# Side-chain changes in a minibinder against a thioredoxin family protein

The binder covered two adjoining areas of its target, a thioredoxin family protein: a helical face where nonpolar side chains lay among charged ones, and a group of loops offering aromatic rings and exposed backbone.

Target sequence: MVTKERFLQGMTFQQYLDQMGTNKEKFMEFLREVKIRPEDREALKKLGKKLNVLVITEDWCGDALYNVPVFAKLVEGNPNVEMRVFLRDKNPDLMDQYLNQGIYRSIPVFAFFDEHMNEIARFIERPPKVTEVVEKKMLEVRRALRTEHLEEWRQAVVDEVRGLLKA

Starting minibinder, 82 residues: HKYSLNELFEIVLEYAKLSSRYRDAFLKKAKGQPKALAVAEAVFNGDLDDDDADDLFLSYFSEDNEEGSSFMISFLIFAFRV

Co-folded model of the target and the binder:
């Protein structure tokens, strides 16, 4: 549960930009480059109701680098949208409410609330279609390790057992 | 299609920069190995430019470094079990 008071403790988007260290130059470049189709921006305006958006992010995160600028530009100039930004590692009370698959502290998070702070929707990390591509690639990497570097795989198993036994 | 160990490790670096899940898993695995942890923290949490960070990561986590490669292979095998 996220109270209005807790939500309002977050940074405005400009405050977030002002405190960025890692990836700031590239983030600003992406923010300039994002082009939002007029129909997409208009669809958000046609919601016609207050939208409170809780963002959980960190400047070192590549998913955040690519996805946060898109959302910021989509809602830019929309008087019904209020965005508040929280750093993941300084706000575990919020992050733990938006765990990916119930266990992963995956960012960025966009949590969408009505004016009464009822949660409407949530976006975690990346679109499901993109997640499929990312996960498929890692399965290919593990398969390549197993099929093309089997001796190294076997030695890693031995090393793991020794580590567990402290030998 | 063949992958060298170094090519697999480069993909791990790319994913740890992209994904908070892979970064968290990497740092968690590294906690038991002081040298691996020091390198990972310098790369993931430091102010190094991209080229210096990549060079540091791939100099330690390299097929030519038994300790670093063993860590990376263990990470690929055990960190993503369902």
């Amino acid at each position: 549960m996220v109270t209005k008071e807790r939500f309002l403790q977050g940074m405005t988007f400009q405050q977030y930009l002002d405190q960025m260290g890692t990836n700031k130059e590239k983030f600003m470049e992406f923010l300039r480059e994002v082009k939002i189709r007029p129909e997409d921006r208009e669809a958000l305006k046609k919601l016609g109701k207050k939208l409170n958006v809780l963002v959980i992010t960190e400047d070192w995160c590549g998913d955040a680098l690519y996805n946060v600028p898109v959302f910021a530009k989509l809602v830019e100039g929309n008087p019904n949208v209020e965005m508040r930004v929280f750093l993941r590692d300084k706000n575990p009370d919020l992050m733990d409410q938006y765990l990916n698959q119930g266990i992963y502290r995956s960012i960025p998070v966009f949590a969408f609330f009505d004016e009464h702070m009822n949660e409407i929707a949530r976006f975690i990390e990346r679109p499901p279609k993109v997640t499929e591509v990312v996960e498929k690639k890692m399965l290919e990497v593990r398969r390549a390790l197993r099929t093309e570097h089997l001796e190294e795989w076997r030695q890693a198993v031995v090393d793991e057992v020794r580590g567990l036994l402290k030998a | 299609h063949k992958y060298s160990l170094n090519e697999l490790f480069e993909i791990v670096l790319e994913y740890a920069k992209l994904s908070s899940r892979y970064r968290d898993a990497f740092l968690k695995k590294a906690k038991g190995q002081p040298k691996a942890l020091a390198v990972a923290e310098a790369v993931f949490n430091g102010d190094l430019d991209d080229d210096d960070a990549d060079d540091l990561f791939l100099s330690y986590f390299s097929e030519d470094n038994e300790e670093g490669s063993s860590f990376m292979i263990s990470f690929l095998i055990f960190a993503f079990r369902v």

All structures and binding outcomes here were computed, and none was measured. Each variant was compared with the working design, meaning the best sequence up to that point.

1. L8M changed a leucine in binder helix 1 that rested against target V141, A144 and L145. Where this change was made, predicted affinity was roughly preserved, and leucine stayed. Methionine kept those partners and reached target H149, suggesting that the patch accepted either nonpolar side chain and that the extra reach added little.

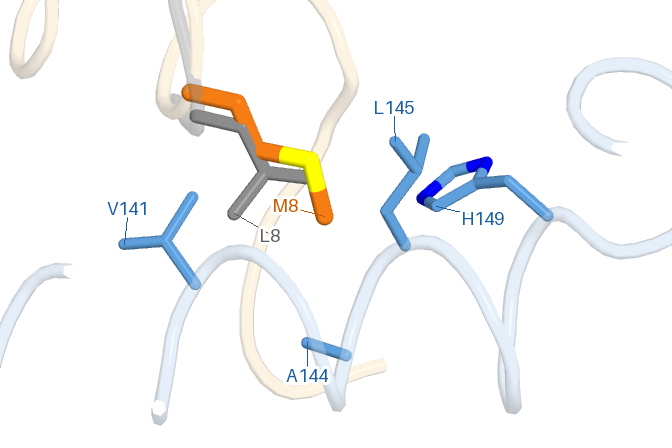
L8M beside target V141, A144, L145 and H149, with the old side chain gray, the new one orange and target residues blue. In every panel, a dashed line is a polar contact in that particular model; the text counts only contacts that most of the models share.

2. S20L replaced a serine in binder helix 2 that lay against target W60 and hydrogen-bonded to the target backbone at R105 and I107. The variant showed greatly reduced predicted binding and was dropped. It could not be placed reliably on the target, so its contacts were unknown. Leucine has no hydroxyl to make those bonds and was probably too large to sit so near the backbone.

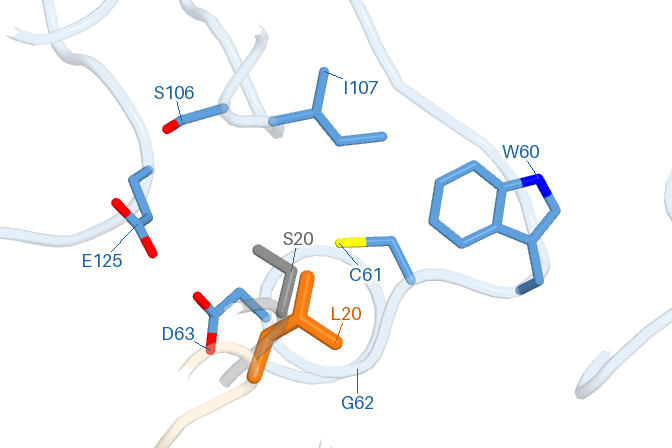
S20L among target residues including W60, S106, I107 and E125.

3. F80L altered a binder loop residue that only grazed target M138. As a result, predicted affinity increased, and F80L entered the working design. Leucine settled against M138, perhaps because its branched shape fitted better than a flat ring. Elsewhere, binder I11 and Y22 gained packing and binder D50 formed a salt bridge with target K26, although two hydrogen bonds to the target backbone disappeared.

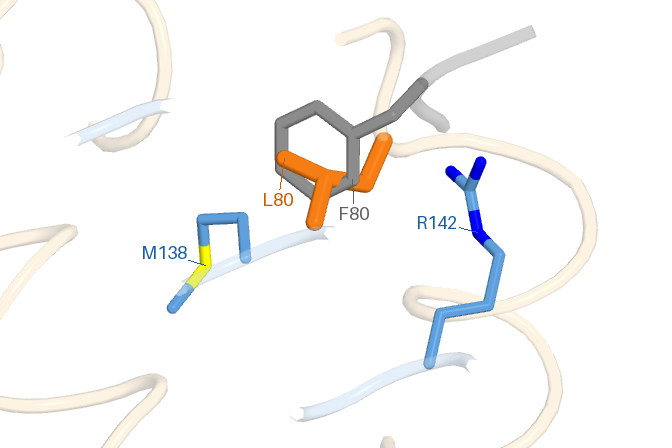
F80L beside target M138 and R142.

4. I77W substituted tryptophan for an isoleucine in binder helix 5 that touched target W153. The computed effect was unfavorable for binding, and isoleucine remained. Tryptophan still met W153 and also reached target R146. Its large rigid ring may have fitted poorly between the helices, since touching more residues need not mean packing better.

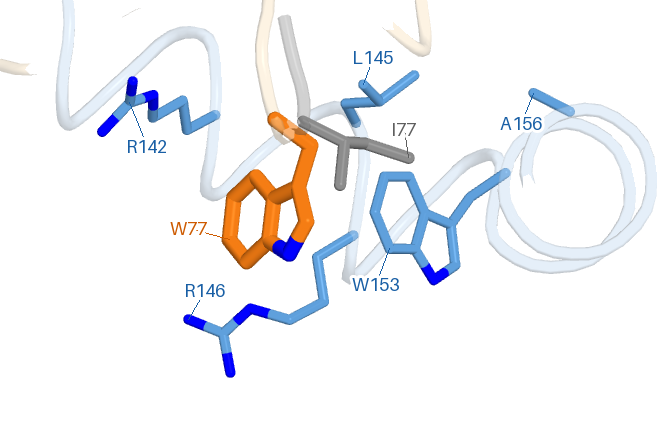
I77W with target R142, L145, R146, W153 and A156.

5. L5N exchanged a leucine in binder helix 1 that leaned on target H149 and E152. The sequence containing it was predicted to bind far more loosely and was set aside. Asparagine hydrogen-bonded to both residues but kept its packing only with H149. Polar groups give up bonds to water when they pair, so the new bonds probably failed to repay the loss of nonpolar contact.

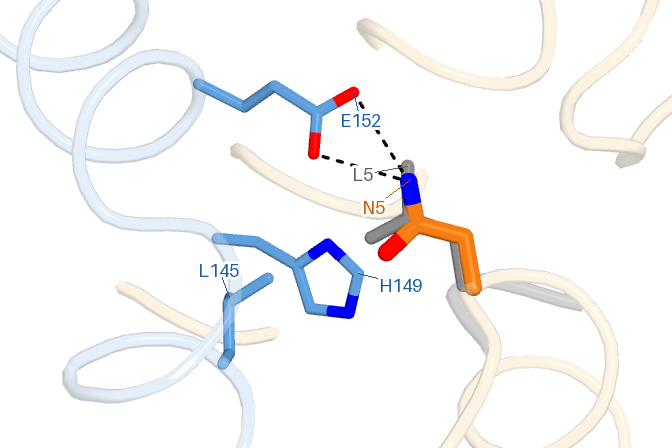
L5N near target L145, H149 and E152.

6. K17L changed a residue in binder helix 1 whose backbone hydrogen-bonded to that of target G62. This binder was a weaker predicted hit than the working design, which kept lysine. The backbone bond survived, while binder I11 and Y22 lost contact with target K137 and V134, respectively. Contacts at the changed position did not explain the decline.

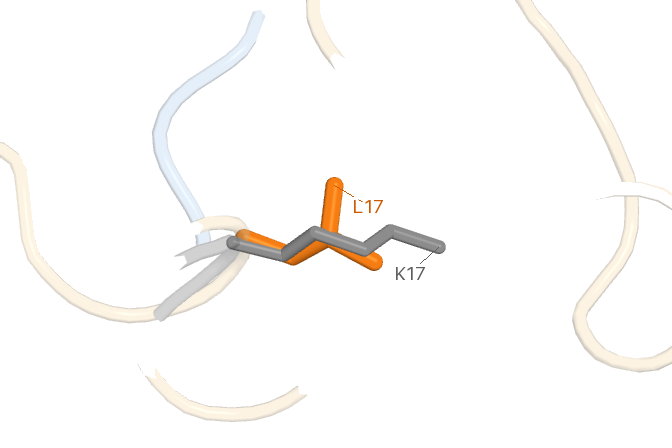
K17L, with no target residue close enough to be drawn.

7. Y15E and R23S were made together. In binder helix 1, Y15 had lain across target V134, K137 and M138, while R23 in binder helix 2 had rested on target W60. With both changes, predicted affinity climbed, and the pair was carried forward. Glutamate kept V134 and M138 and formed a salt bridge with target R126, whereas serine scarcely reached W60. Binder S19 also gained a hydrogen bond to target E125, among other shifts. The new charge pair was a plausible contributor, but neither change was tested alone.

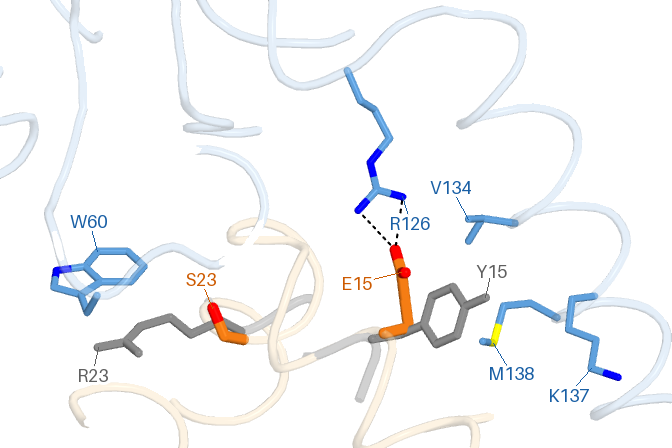
Y15E and R23S with target W60, R126, V134, K137 and M138.

8. L18Y replaced a leucine in binder helix 1 that nestled against target G62 and Y66 and shared a backbone hydrogen bond with target D63. The variant showed sharply reduced binding in the prediction and was not kept. Tyrosine retained these contacts, but binder L5, at the other end of the helix, lost its hold on target H149 and E152. Making room for the ring may have displaced the helix.

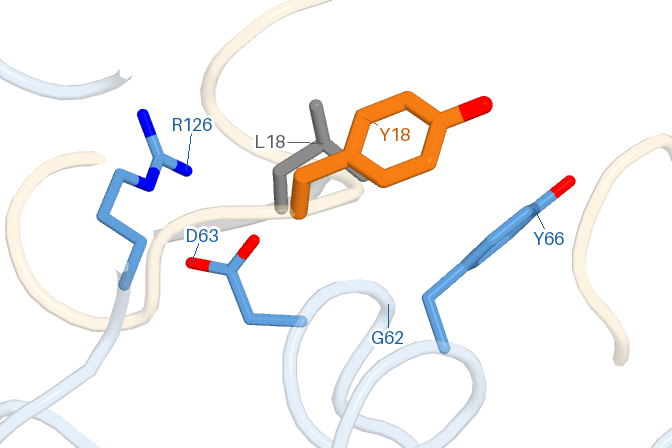
L18Y beside target G62, D63, Y66 and R126.

9. Y3F and L48F changed two binder loop residues. Y3 had hydrogen-bonded to target K137, touched target E140 and made backbone hydrogen bonds with target E148 and H149. L48 had contacted target L65 and Y66, with a backbone bond to target N23. After both changes, predicted affinity held about level, and neither was adopted. Binder F3 kept only the backbone bonds, while binder F48 added contact with target G62. The changes could have been individually neutral or have offset each other.

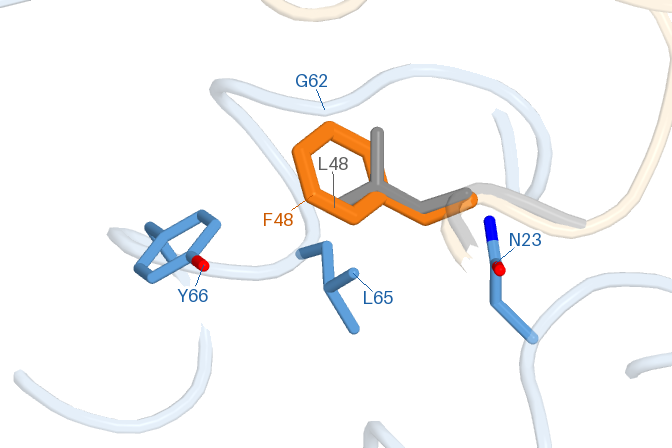
L48F with target N23, G62, L65 and Y66.

10. L18F returned to the binder leucine beside target G62 and Y66. The modelled effect on binding was strongly unfavorable, so leucine stayed. Phenylalanine preserved the local contacts, yet binder H1, Y3 and L5 each lost an interaction with the target. The resemblance to L18Y pointed to aromatic bulk, rather than the tyrosine hydroxyl, as the likely problem.

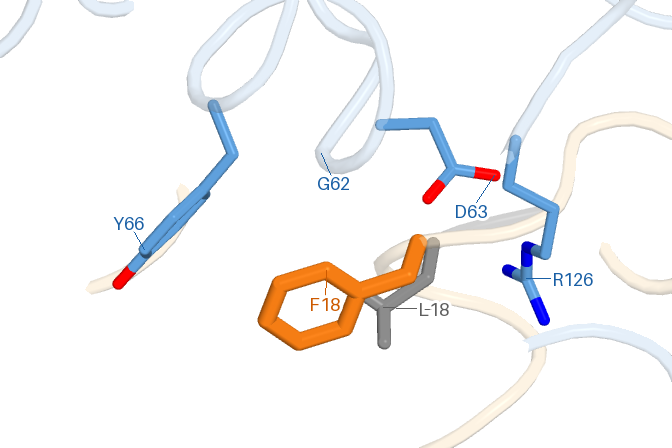
L18F beside target G62, D63, Y66 and R126.

11. L18K put a flexible, charged side chain in place of the same leucine. This sequence was predicted to bind more loosely and was discarded. Lysine kept the backbone bond to target D63 but no longer packed against target G62 or Y66. Together, the substitutions suggested a site that wanted nonpolar contact and had limited room.

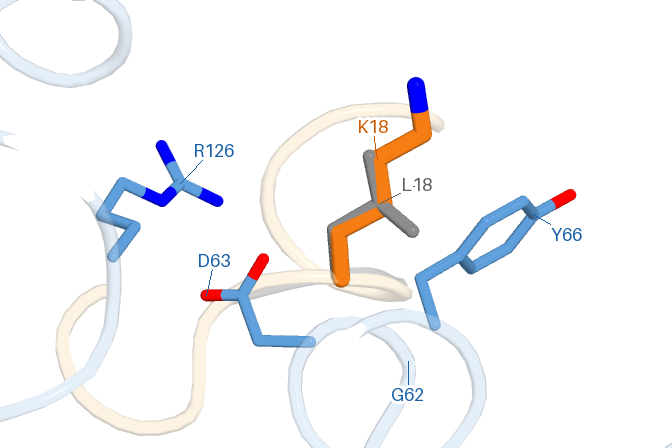
L18K beside target G62, D63, Y66 and R126.

12. Y60F removed a hydroxyl from a residue in binder helix 4 that had no consistent contact with the target. The resulting binder was a comparable predicted hit, and the working design was left as it stood. Phenylalanine made no lasting contact either, which probably explained the lack of effect.

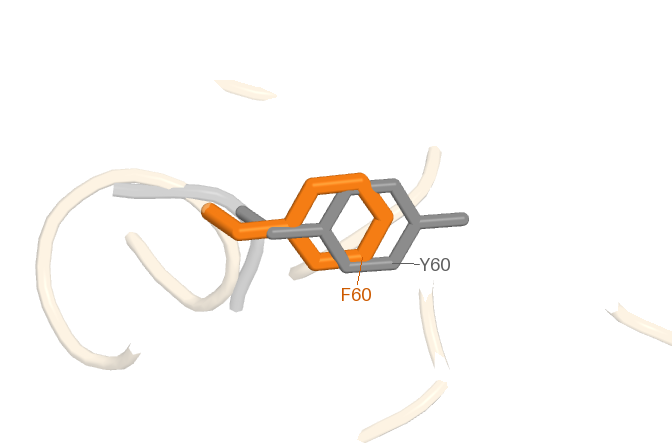
Y60F, with no target residue near enough to be shown.

13. Y3K replaced the binder tyrosine that engaged target K137, E140, E148 and H149. With lysine there, predicted affinity fell, and tyrosine was retained. Only the backbone bond to H149 remained at this position, and neighboring binder H1 lost contact with target E148 and H149. Phenylalanine had preserved both backbone bonds in variant 9, so a ring may have helped to position this end of the binder.

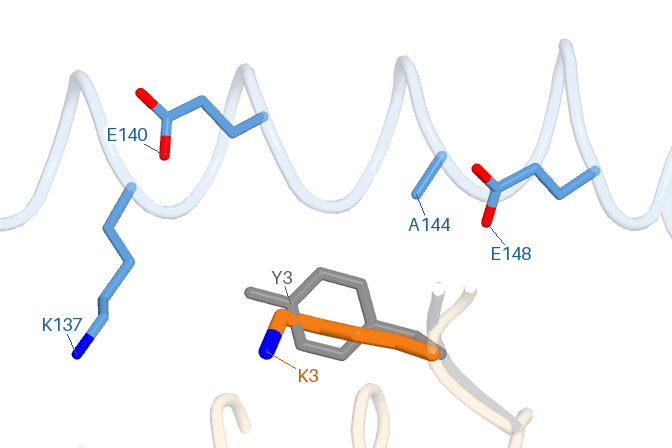
Y3K with target K137, E140, A144 and E148.

14. R81P changed a binder loop residue that merely brushed target Y104. The variant showed improved predicted binding and became the working design. Proline lay against Y104, with a backbone hydrogen bond to it as well. Binder R21, Y22 and L80 gained packing on target E135, V134 and M138, respectively, though some polar contacts elsewhere were lost. Proline restricts backbone motion and may have held the tail in a shape suited to this surface.

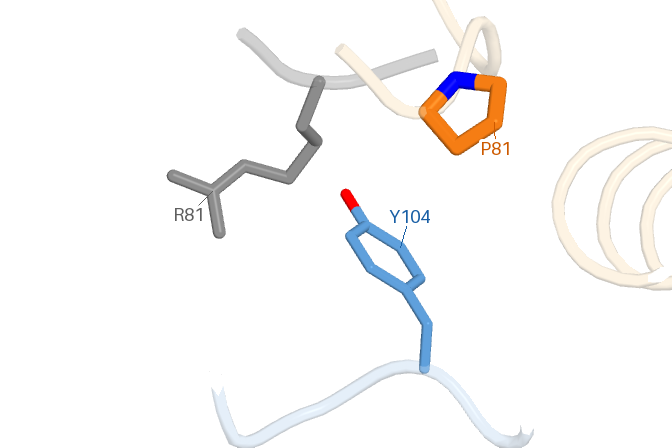
R81P beside target Y104, with the old binder laid onto the new pose.

15. R21L replaced an arginine in binder helix 2 that ran alongside target Y104 and E135 and formed a salt bridge with the latter. As a result, computed affinity decreased, and arginine was kept. Leucine touched only Y104, and binder P81 lost its backbone bond to that residue. Arginine probably suited the site by supplying both a stalk for packing and a complementary charge.

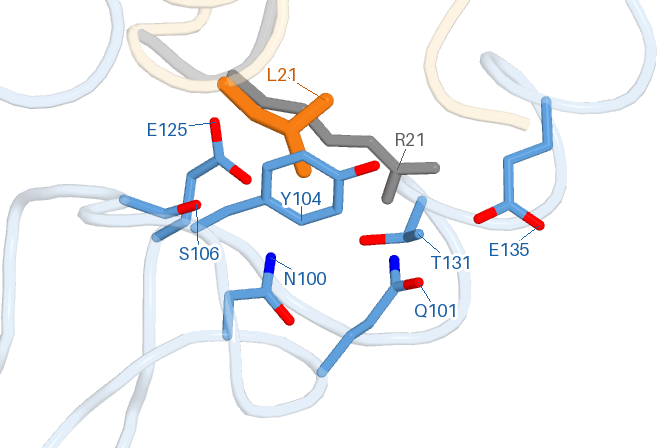
R21L among target residues including Q101, Y104, T131 and E135.

16. I77F changed the binder isoleucine that now contacted target L145 and W153 and made a backbone hydrogen bond with target R142. The predicted effect was unfavorable, and the change was left out. Phenylalanine kept the bond and W153 but traded L145 for target V157, which binder F78 then ceased to touch. As with tryptophan, a ring seemed to fit less well than a compact branched side chain.

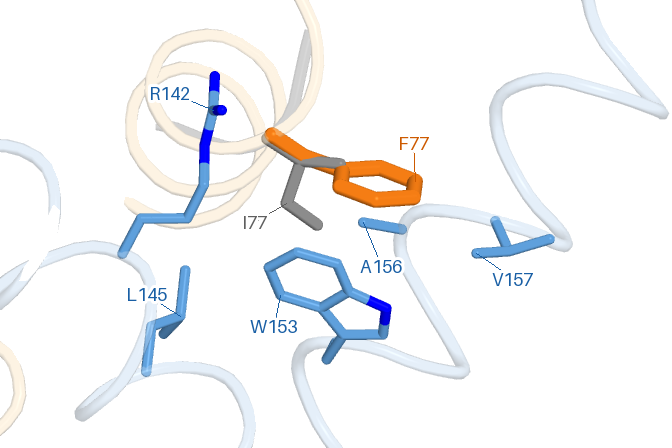
I77F with target R142, L145, W153, A156 and V157.

17. I11L and E15F were combined in binder helix 1. I11 had touched target K137 and V141, while E15 had paired with target R126 and lain against target V134 and M138. The sequence containing both was predicted to bind much more loosely, and neither was kept. Leucine held only V141, and phenylalanine covered V134, K137 and M138 without the salt bridge. This agreed with variant 7 in suggesting value in the charge pair, but again the effects could not be separated.

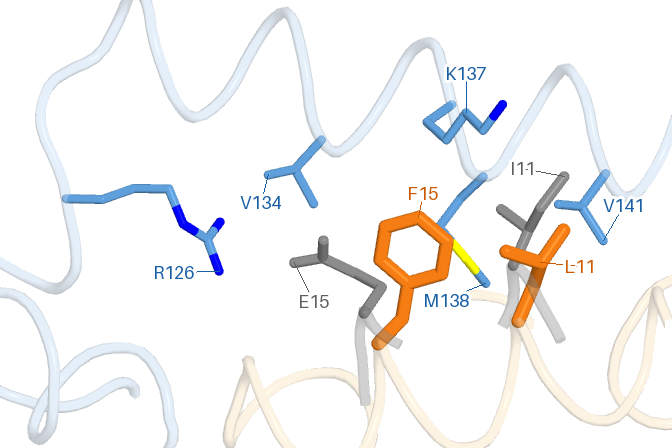
I11L and E15F with target R126, V134, K137, M138 and V141.

The best design overall was variant 14, which carried Y15E, R23S, F80L and R81P. Its predicted binding was far better than that of the starting sequence, and its interface was modelled with confidence.

Final sequence: HKYSLNELFEIVLEEAKLSSRYSDAFLKKAKGQPKALAVAEAVFNGDLDDDDADDLFLSYFSEDNEEGSSFMISFLIFALPV

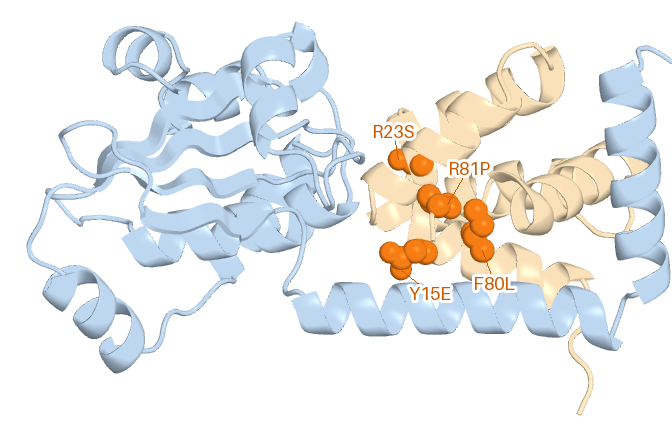
The final complex, with the target pale blue, the binder pale orange and side chains that differ from the start shown as orange spheres.

On the target's helical face, the predictions favored moderately sized nonpolar side chains. Binder L5, L8, I11, I73, L76 and I77 covered the stretch around target V141, L145, H149 and W153, with binder F78 alongside. Methionine was tolerated at binder position 8, and leucine was preferred to phenylalanine at 80. Near the target's loops, the favored binder residues were a small hydrogen-bonding serine at 20, leucine at 18 and proline at 81. Complementary charges also appeared useful: binder R21 opposite target E135 and, less certainly, binder E15 opposite target R126.

The binder changes that the predictions disfavored were aromatic rings at 18 or 77, lysine at 3 or 18, asparagine at 5, and leucine at 17, 20 or 21. Added contacts alone were a poor guide, and a side chain was best judged together with its effect on the rest of the interface.